# Designing a minibinder against bacterial gluconokinase

A tyrosine in a loop was the most distinctive residue of this site on bacterial gluconokinase, the enzyme that phosphorylates gluconate. All structures here were modeled, and every effect on binding is a computed estimate that has not been tested experimentally.

Target sequence: MAVQVVVMGVSGCGKSTLGRRLAQAFQTRFVEGDDLHSVDNVDRMRAGIPLQDEDRWPWLERIGEELACAGKQDSGVVVACSALKKSYRDLLRRTAGPGLRFIHLRGERAALKARMEARQDHYMPATLLDSQLATLEPTDGEDDVLALDFASPADRLQAKAAAFLRQSANSIITNASLPVPAGSARQ

Starting binder, 91 residues: SRFKREMRPLYEAAKEVAKEKGGDPKFVKMAELTRKYLKTGDYKDADKVFEYAKNHLEVFREVLREMKKRGDFEALEEFEKILYQLANLNN

In silico complex, binder last:
Amino acid sequence: MAVQVVVMGVSGCGKSTLGRRLAQAFQTRFVEGDDLHSVDNVDRMRAGIPLQDEDRWPWLERIGEELACAGKQDSGVVVACSALKKSYRDLLRRTAGPGLRFIHLRGERAALKARMEARQDHYMPATLLDSQLATLEPTDGEDDVLALDFASPADRLQAKAAAFLRQSANSIITNASLPVPAGSARQ
Amino acid sequence: SRFKREMRPLYEAAKEVAKEKGGDPKFVKMAELTRKYLKTGDYKDADKVFEYAKNHLEVFREVLREMKKRGDFEALEEFEKILYQLANLNN
Repeated sequence: MAVQVVVMGVSGCGKSTLGRRLAQAFQTRFVEGDDLHSVDNVDRMRAGIPLQDEDRWPWLERIGEELACAGKQDSGVVVACSALKKSYRDLLRRTAGPGLRFIHLRGERAALKARMEARQDHYMPATLLDSQLATLEPTDGEDDVLALDFASPADRLQAKAAAFLRQSANSIITNASLPVPAGSARQ
Repeated sequence: SRFKREMRPLYEAAKEVAKEKGGDPKFVKMAELTRKYLKTGDYKDADKVFEYAKNHLEVFREVLREMKKRGDFEALEEFEKILYQLANLNN
């Protein structure tokens, strides 16, 4: 089955881990979205020069084209990308086409911070987490998004995400897998 | 912790830049915050270093340039990742 999926959420929520598991389960490619930045964008970020959204549009279009190509070729792809703003998600939808799905790994600040602090070989500044949480626009009411609690066991996250993806855009989505209205989507 | 080992070269570089710039308060502040973390080992104090760095990316960049001059390449790699992340919050 050819999936076109973005695993989204703030840094440190486990996007790449779940993304690799899903790619293996569907026998398809996994793409780290950050790897699709232009050389100019990478150079700016390495120099500590913040990107503007104008710098991000070409990058997001490349991600969307990767997703679209995988759909046309019936090959599939799983992409890890934070996709924090609705405008970013809408660009991906326009570029990738109606088969695109999102998996939103979400959690409370305290739980996300605790997970980052438990990692033995990596430090992520709290200011980075706080800025990303402030930027994140809720996905409630977005019918192509499944929100999952990032703290759930990895096998459960994978099983729920896979079931959602197997149902595709034309399938009936159960209440356990539906995106729910704002303020009530906790899983 | 490994992160504490990496913060010592950052502290020494910030001190050196502050000295080279005649005690410039921006670099003195970065050195002070880093020293506090080295004394306490409390991640809240590390968070203050990088909150300051986020608001003064040019200061952080110059301290990293000094780390490169000093040959602190392993610690430098970790802080270059942090600089990258602070500059691009929406990746």

That tyrosine, target Y123, was surrounded by binder F3, Y43, A46, D47 and F50. The binder's fourth and fifth helices also reached a second patch, around target M45 to L51, and its C-terminal tail extended toward target D34, H37 and S82. Each design made changes to the baseline, meaning the best binder up to that point, and was compared with it.

## The fifth helix and its neighbors

The first design combined R2Y, Q85V and A87L and was strongly disfavored by the calculation. Binder R2 had only grazed target D121, while Q85 had rested against target L128. Binder A87 had fitted against target M45 and G48, with a backbone hydrogen bond to L51. The variant could not be placed reliably. Leucine may have crowded that close approach, though no change was tested separately.

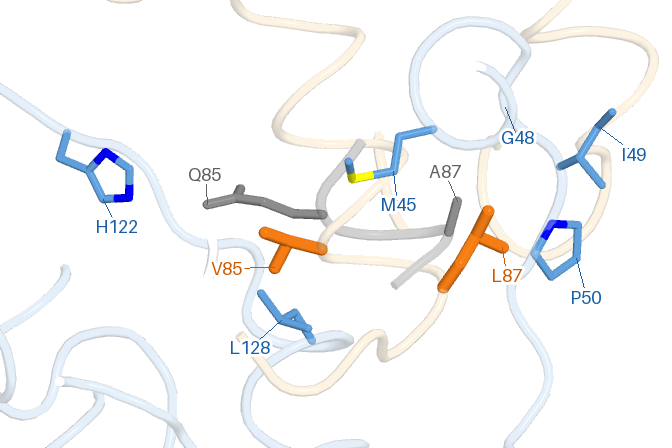
A87L and Q85V near target M45, G48 and L128, with old side chains gray, new ones orange and target residues blue. These views use one predicted model apiece and draw its polar contacts as dashes; the description keeps to bonds found in a majority of the models.

F50V, L83I and Q85I together were predicted to weaken binding greatly. Binder F50 had covered target Y123 and P125, L83 had met target G48, and Q85 had touched target L128. No dependable complex emerged. All three replacements were β-branched, a shape that helices tend to accommodate poorly, and valine also lacked the reach of a ring.

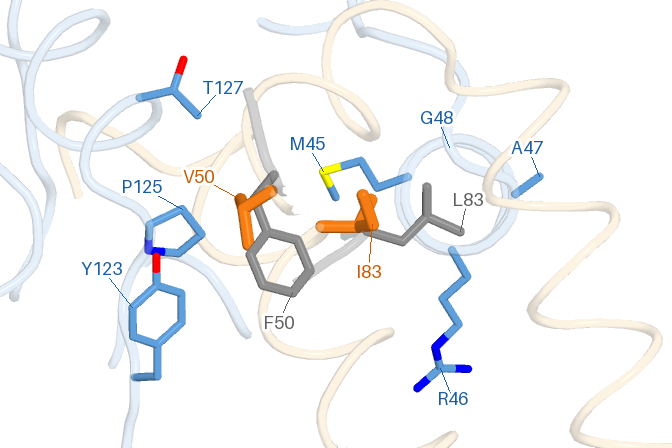
F50V and L83I near target G48, Y123 and P125, with the variant laid onto the earlier pose.

A design with Y43F, L57H and A87Q came out behind in the prediction. Binder Y43 had lain against target E117 and Y123, and L57 against target P50. The binding mode became uncertain. A larger residue at binder position 87 was again a possible cause, as was a polar histidine facing the proline.

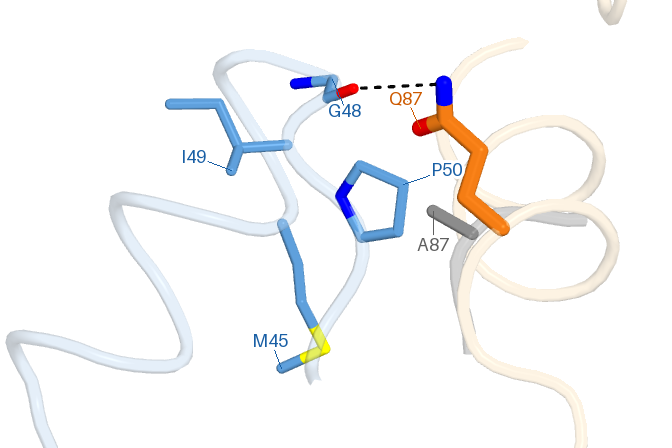
A87Q beside target M45, G48, I49 and P50.

## The tyrosine loop and the binder's tail

Y43R, Q85E and N91Q gave a design expected to be a much stronger binder, and it became the baseline. Binder R43 kept the tyrosine's contacts and added a salt bridge to target E117 and a hydrogen bond to the M124 backbone, despite sitting near the like charge of target K113. Binder E85 stayed against target L128.

At the tail, binder Q91 gave up the asparagine's contacts with target D34, H37 and S82 and only brushed P50 to Q52. Elsewhere, binder E78 gained hydrogen bonds to target H122 and the Y123 backbone, and binder K81 met H122. A better hold on this loop plausibly explained the gain, but the three changes shared the credit.

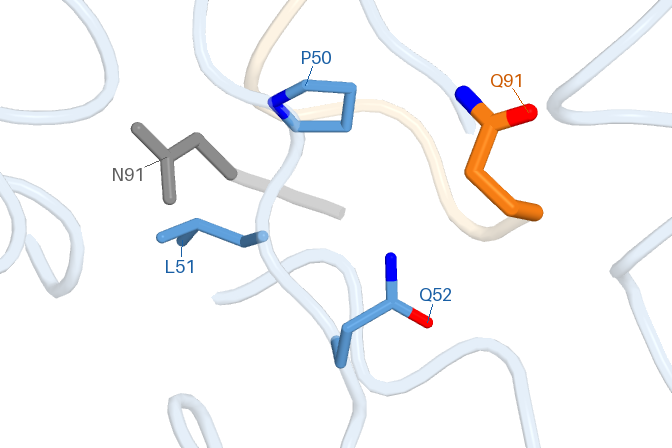
N91Q near target P50, L51 and Q52, with the old binder laid onto the new pose.

L89D was predicted to be harmless but no improvement, and was not kept. Like the leucine, the binder's aspartate touched target L128 and made a backbone hydrogen bond to R56. It also turned a packing contact with target S131 into a hydrogen bond, suggesting that this tail position did not need to be hydrophobic.

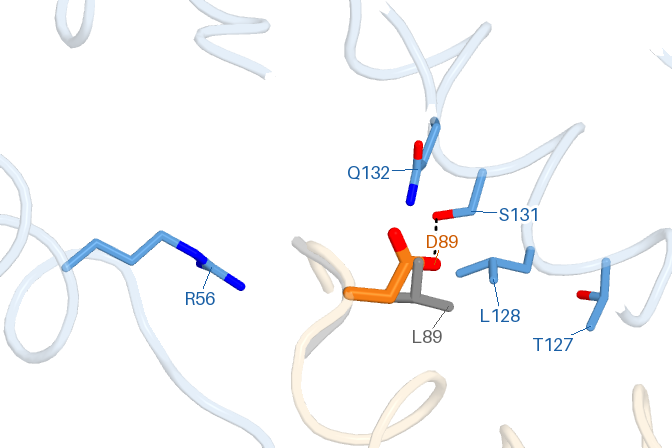
L89D among target R56, L128 and S131.

With D47E, predicted binding hardly moved, and the baseline stayed. Binder D47 had hydrogen-bonded to target Y123 and the A126 backbone. The longer glutamate kept the A126 bond but traded those to Y123 for bonds to T127. Binder E6 picked up Y123, while R43 lost its salt bridge to target E117. The gains and losses apparently canceled.

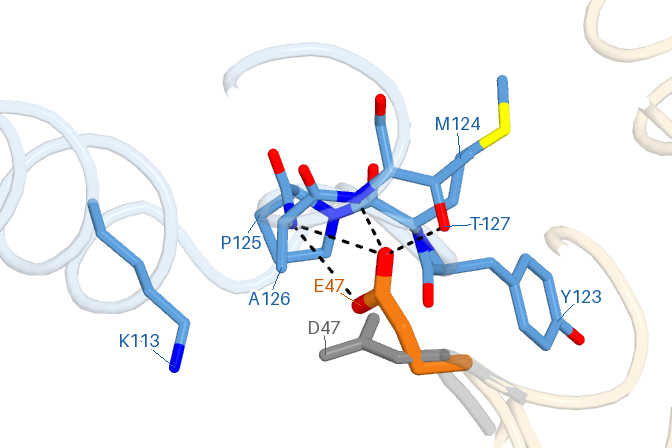
D47E beside target Y123, M124, A126 and T127.

The calculation heavily disfavored R43L, Y84W and E85R as a set. Binder L43 still touched target E117 and Y123, but its hydrocarbon side chain could form neither the salt bridge nor the bond to M124. Binder W84 kept target M45 and R46 but lost V42, and R85 remained against target L128 with the opposite charge. Binder E78 also lost its bond to the target Y123 backbone, so the loop's polar contacts had thinned overall.

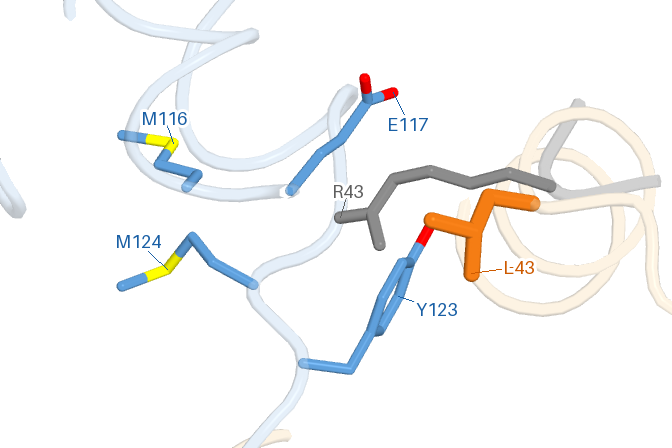
R43L beside target M116, E117, Y123 and M124.

I82V alone came out far behind in the prediction. The binder's valine still touched target P125, as isoleucine had, but binder D47 lost backbone-mediated hydrogen bonds with target Y123 and A126. One missing methyl group may have been enough to alter how the loop sat between the binder's helices.

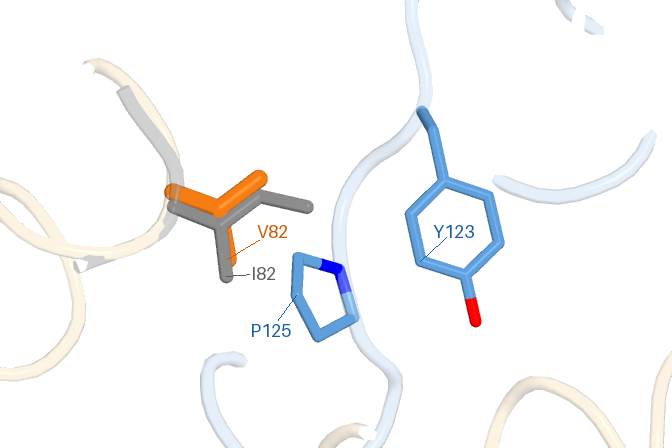
I82V next to target Y123 and P125.

## The M45 patch and the second helix

R61H, K81R and A87H were together predicted to be very harmful. Binder R61 had lain against target A47, K81 against target H122, and A87 against target M45 and G48. The model no longer settled on a trustworthy arrangement. Every enlargement of A87 had now coincided with that result, consistent with a tight space, although other changes always accompanied it.

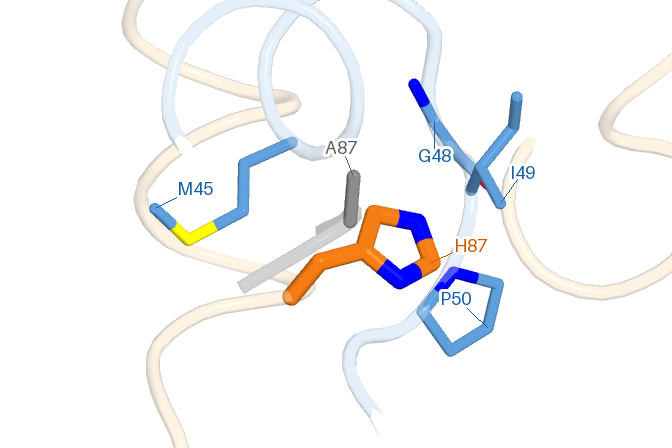
A87H facing target M45, G48, I49 and P50.

R35E was predicted to strengthen binding and was carried into the new baseline. Neither residue at this position in the binder's second helix made steady contact with the target, and the only gain was binder Q91 settling against target P50. The contacts did not really explain the result. Reversing the charge might have helped the binder's own fold or its longer-range electrostatics.

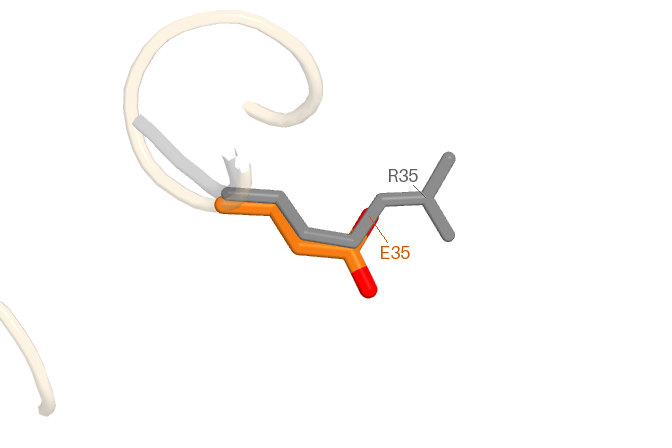
R35E on the binder, with no target residue close enough to be drawn.

## Around target P125 and the following helix

The single change F50I was expected to make a far weaker binder. Phenylalanine had spanned target Y123 and P125, and with isoleucine the complex could not be modeled with confidence. Hydrophobicity alone seemed insufficient here. A flat aromatic face suits both tyrosine and proline rings, and a short branched side chain probably could not replace it.

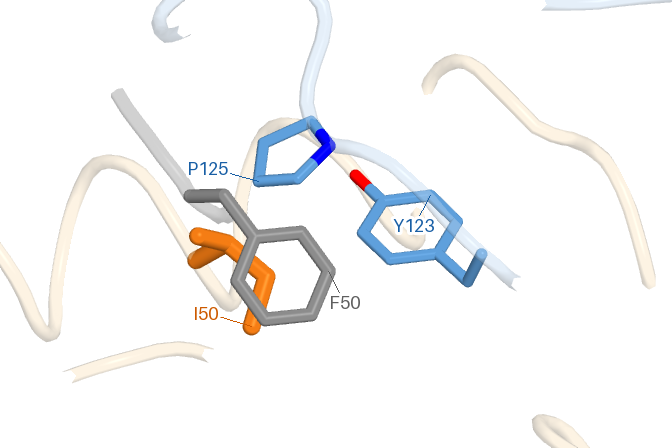
F50I facing target Y123 and P125.

A design carrying A46K, E51D and I82V was disfavored by the calculation. Binder K46 kept alanine's contact with target Y123 and added a hydrogen bond to the H122 backbone. Binder D51 hydrogen-bonded to target T127, which glutamate had only skimmed. However, binder V82 shifted from target P125 to Y123 and M124, binder F3 and R43 lost their packing against Y123, and R43 lost its salt bridge. The setback was smaller than with I82V alone, so the other changes may have partly compensated.

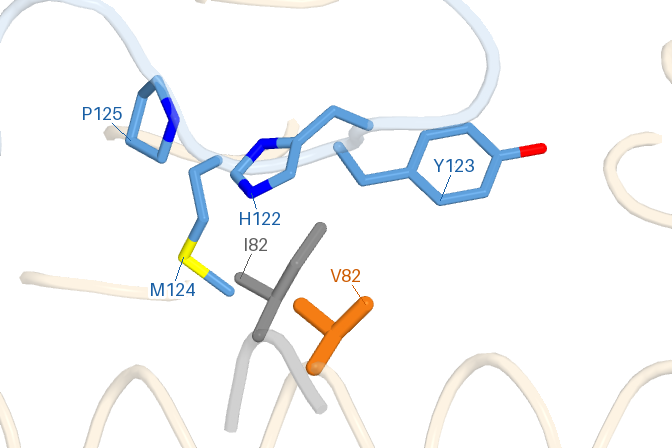
I82V among target H122, Y123, M124 and P125.

R43Y, I82M and L86I together were predicted to weaken binding sharply. Restoring the binder's tyrosine kept contact with target E117 and Y123 but removed the salt bridge and the bond to M124. Binder M82 had only slight contact with target P125, I86 drew away from target L128, and binder E78 lost its hold on target H122 and Y123. Even these similar hydrophobic residues appeared to fit less snugly.

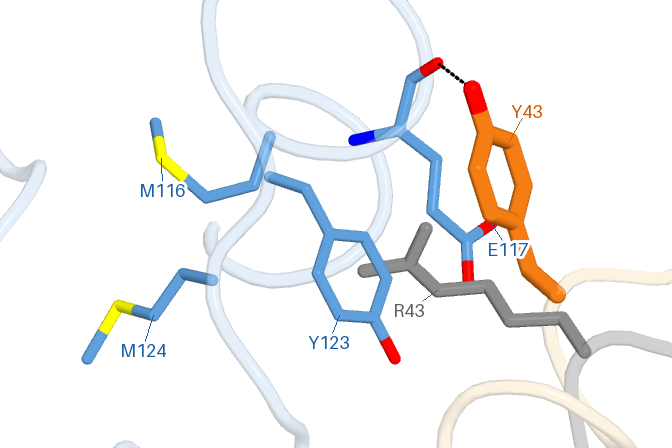
R43Y near target M116, E117, Y123 and M124.

The combination of F50Y, L86Y and Q91V came out well behind in the prediction. Binder Y50 retained target Y123 and P125. Binder Y86 kept target L128 and added P125 and a hydrogen bond to T127, while V91 left target P50 for W59 and S82. Binder D47, however, lost target A126. The added bulk may have displaced the loop, offsetting the new contacts.

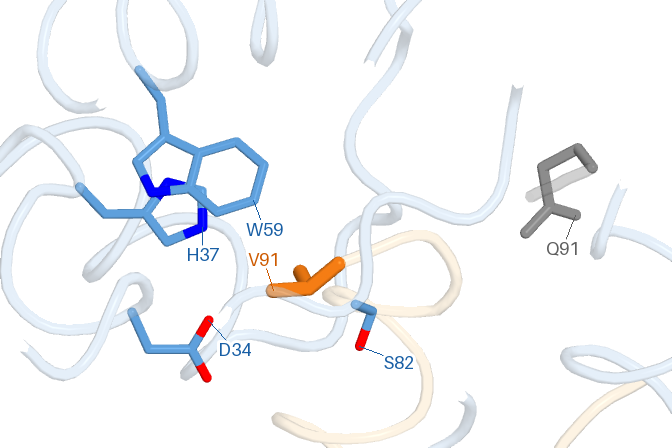
Q91V with target D34, H37, W59 and S82, the old binder laid onto the new pose.

R2T, F50M and E51K were strongly disfavored as a group. Binder T2 made a faint contact with target Q120 where arginine had made no steady one, and K51 remained as marginal to target T127 as glutamate had been. Binder M50 still reached target Y123 and P125, but E78 and E85 lost packing against target H122. Flexible methionine perhaps supported the loop less well than phenylalanine, though it was not tested alone.

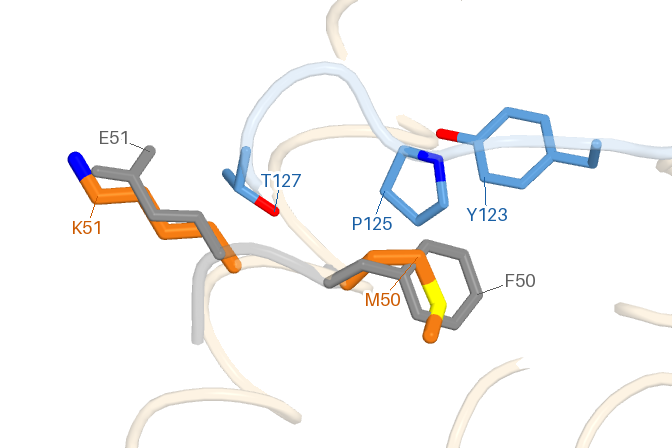
F50M and E51K near target Y123, P125 and T127.

A46G, K54Q and L86E yielded a design expected to be a much weaker binder. Binder A46, K54 and L86 had touched target Y123, T127 and L128, respectively, and the variant had no reliable placement. Glycine could have loosened the helix, and glutamate would have put a charge against a hydrophobic side chain.

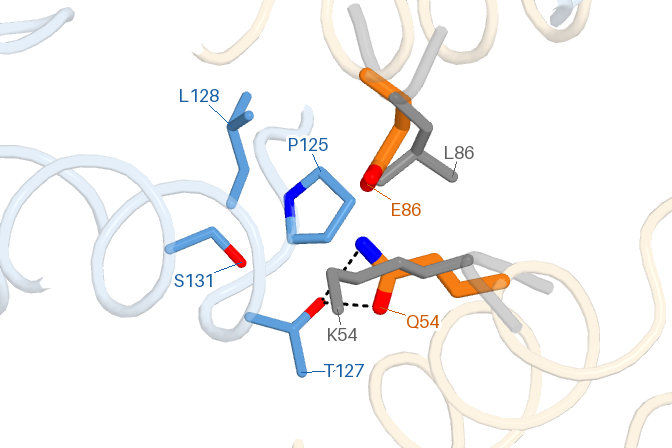
L86E and K54Q near target P125, T127, L128 and S131.

## The polar edges of the loop

D47I was predicted to be severely harmful. Despite lying near negatively charged target E117, the binder's aspartate had hydrogen-bonded to target Y123 and the A126 backbone. Isoleucine left the docking unresolved. Since glutamate had been tolerated, the position probably needed a side chain able to accept hydrogen bonds.

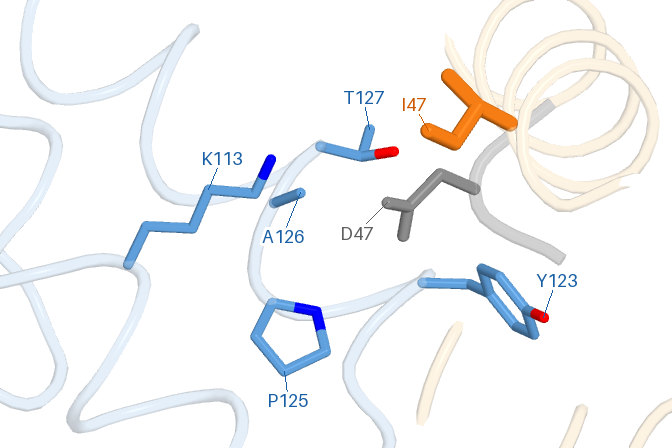
D47I near target K113, Y123, A126 and T127.

K81M left predicted binding essentially unchanged and was not adopted. Methionine lay against target H122 as lysine had, although binder E85 lost its packing there. The long side chain seemed to matter more than its charge.

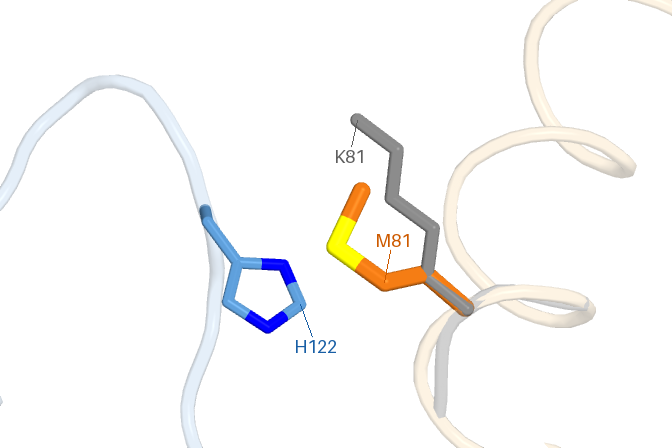
K81M beside target H122.

## What the site asked of a binder

The best design carried R35E, Y43R, Q85E and N91Q. It had a confidently modeled interface and was predicted to bind much more strongly than the start.

Final binder: SRFKREMRPLYEAAKEVAKEKGGDPKFVKMAELTEKYLKTGDRKDADKVFEYAKNHLEVFREVLREMKKRGDFEALEEFEKILYELANLNQ

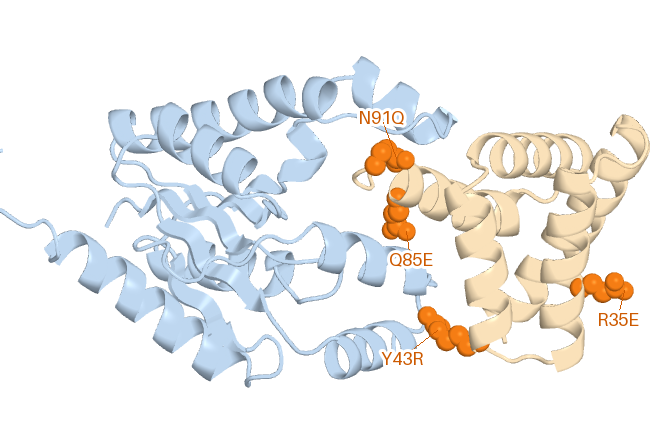
The final complex, with the target pale blue, the binder pale orange and side chains that differ from the start as orange spheres.

The predictions favored a close fit around target H122 to L128. The clearest evidence, from single changes, supported binder F50 against target Y123 and P125, I82 against P125, and an acidic residue at binder position 47 to accept hydrogen bonds near target A126. Isoleucine at 47 or 50 and valine at 82 were the substitutions to avoid.

Combined changes suggested, less firmly, keeping binder R43 toward target E117 and M124, L86 against target L128, and a small A87 against target M45 and G48. The final model also had binder E78 and E85 hydrogen-bonding to target H122, with binder L57, R61, L83 and Y84 covering the second patch. Binder positions 81 and 89 each tolerated a change in charge, and glutamate was favored over arginine at 35, away from the interface. Added contacts generally brought no predicted benefit when the existing hold on the tyrosine loop was disturbed.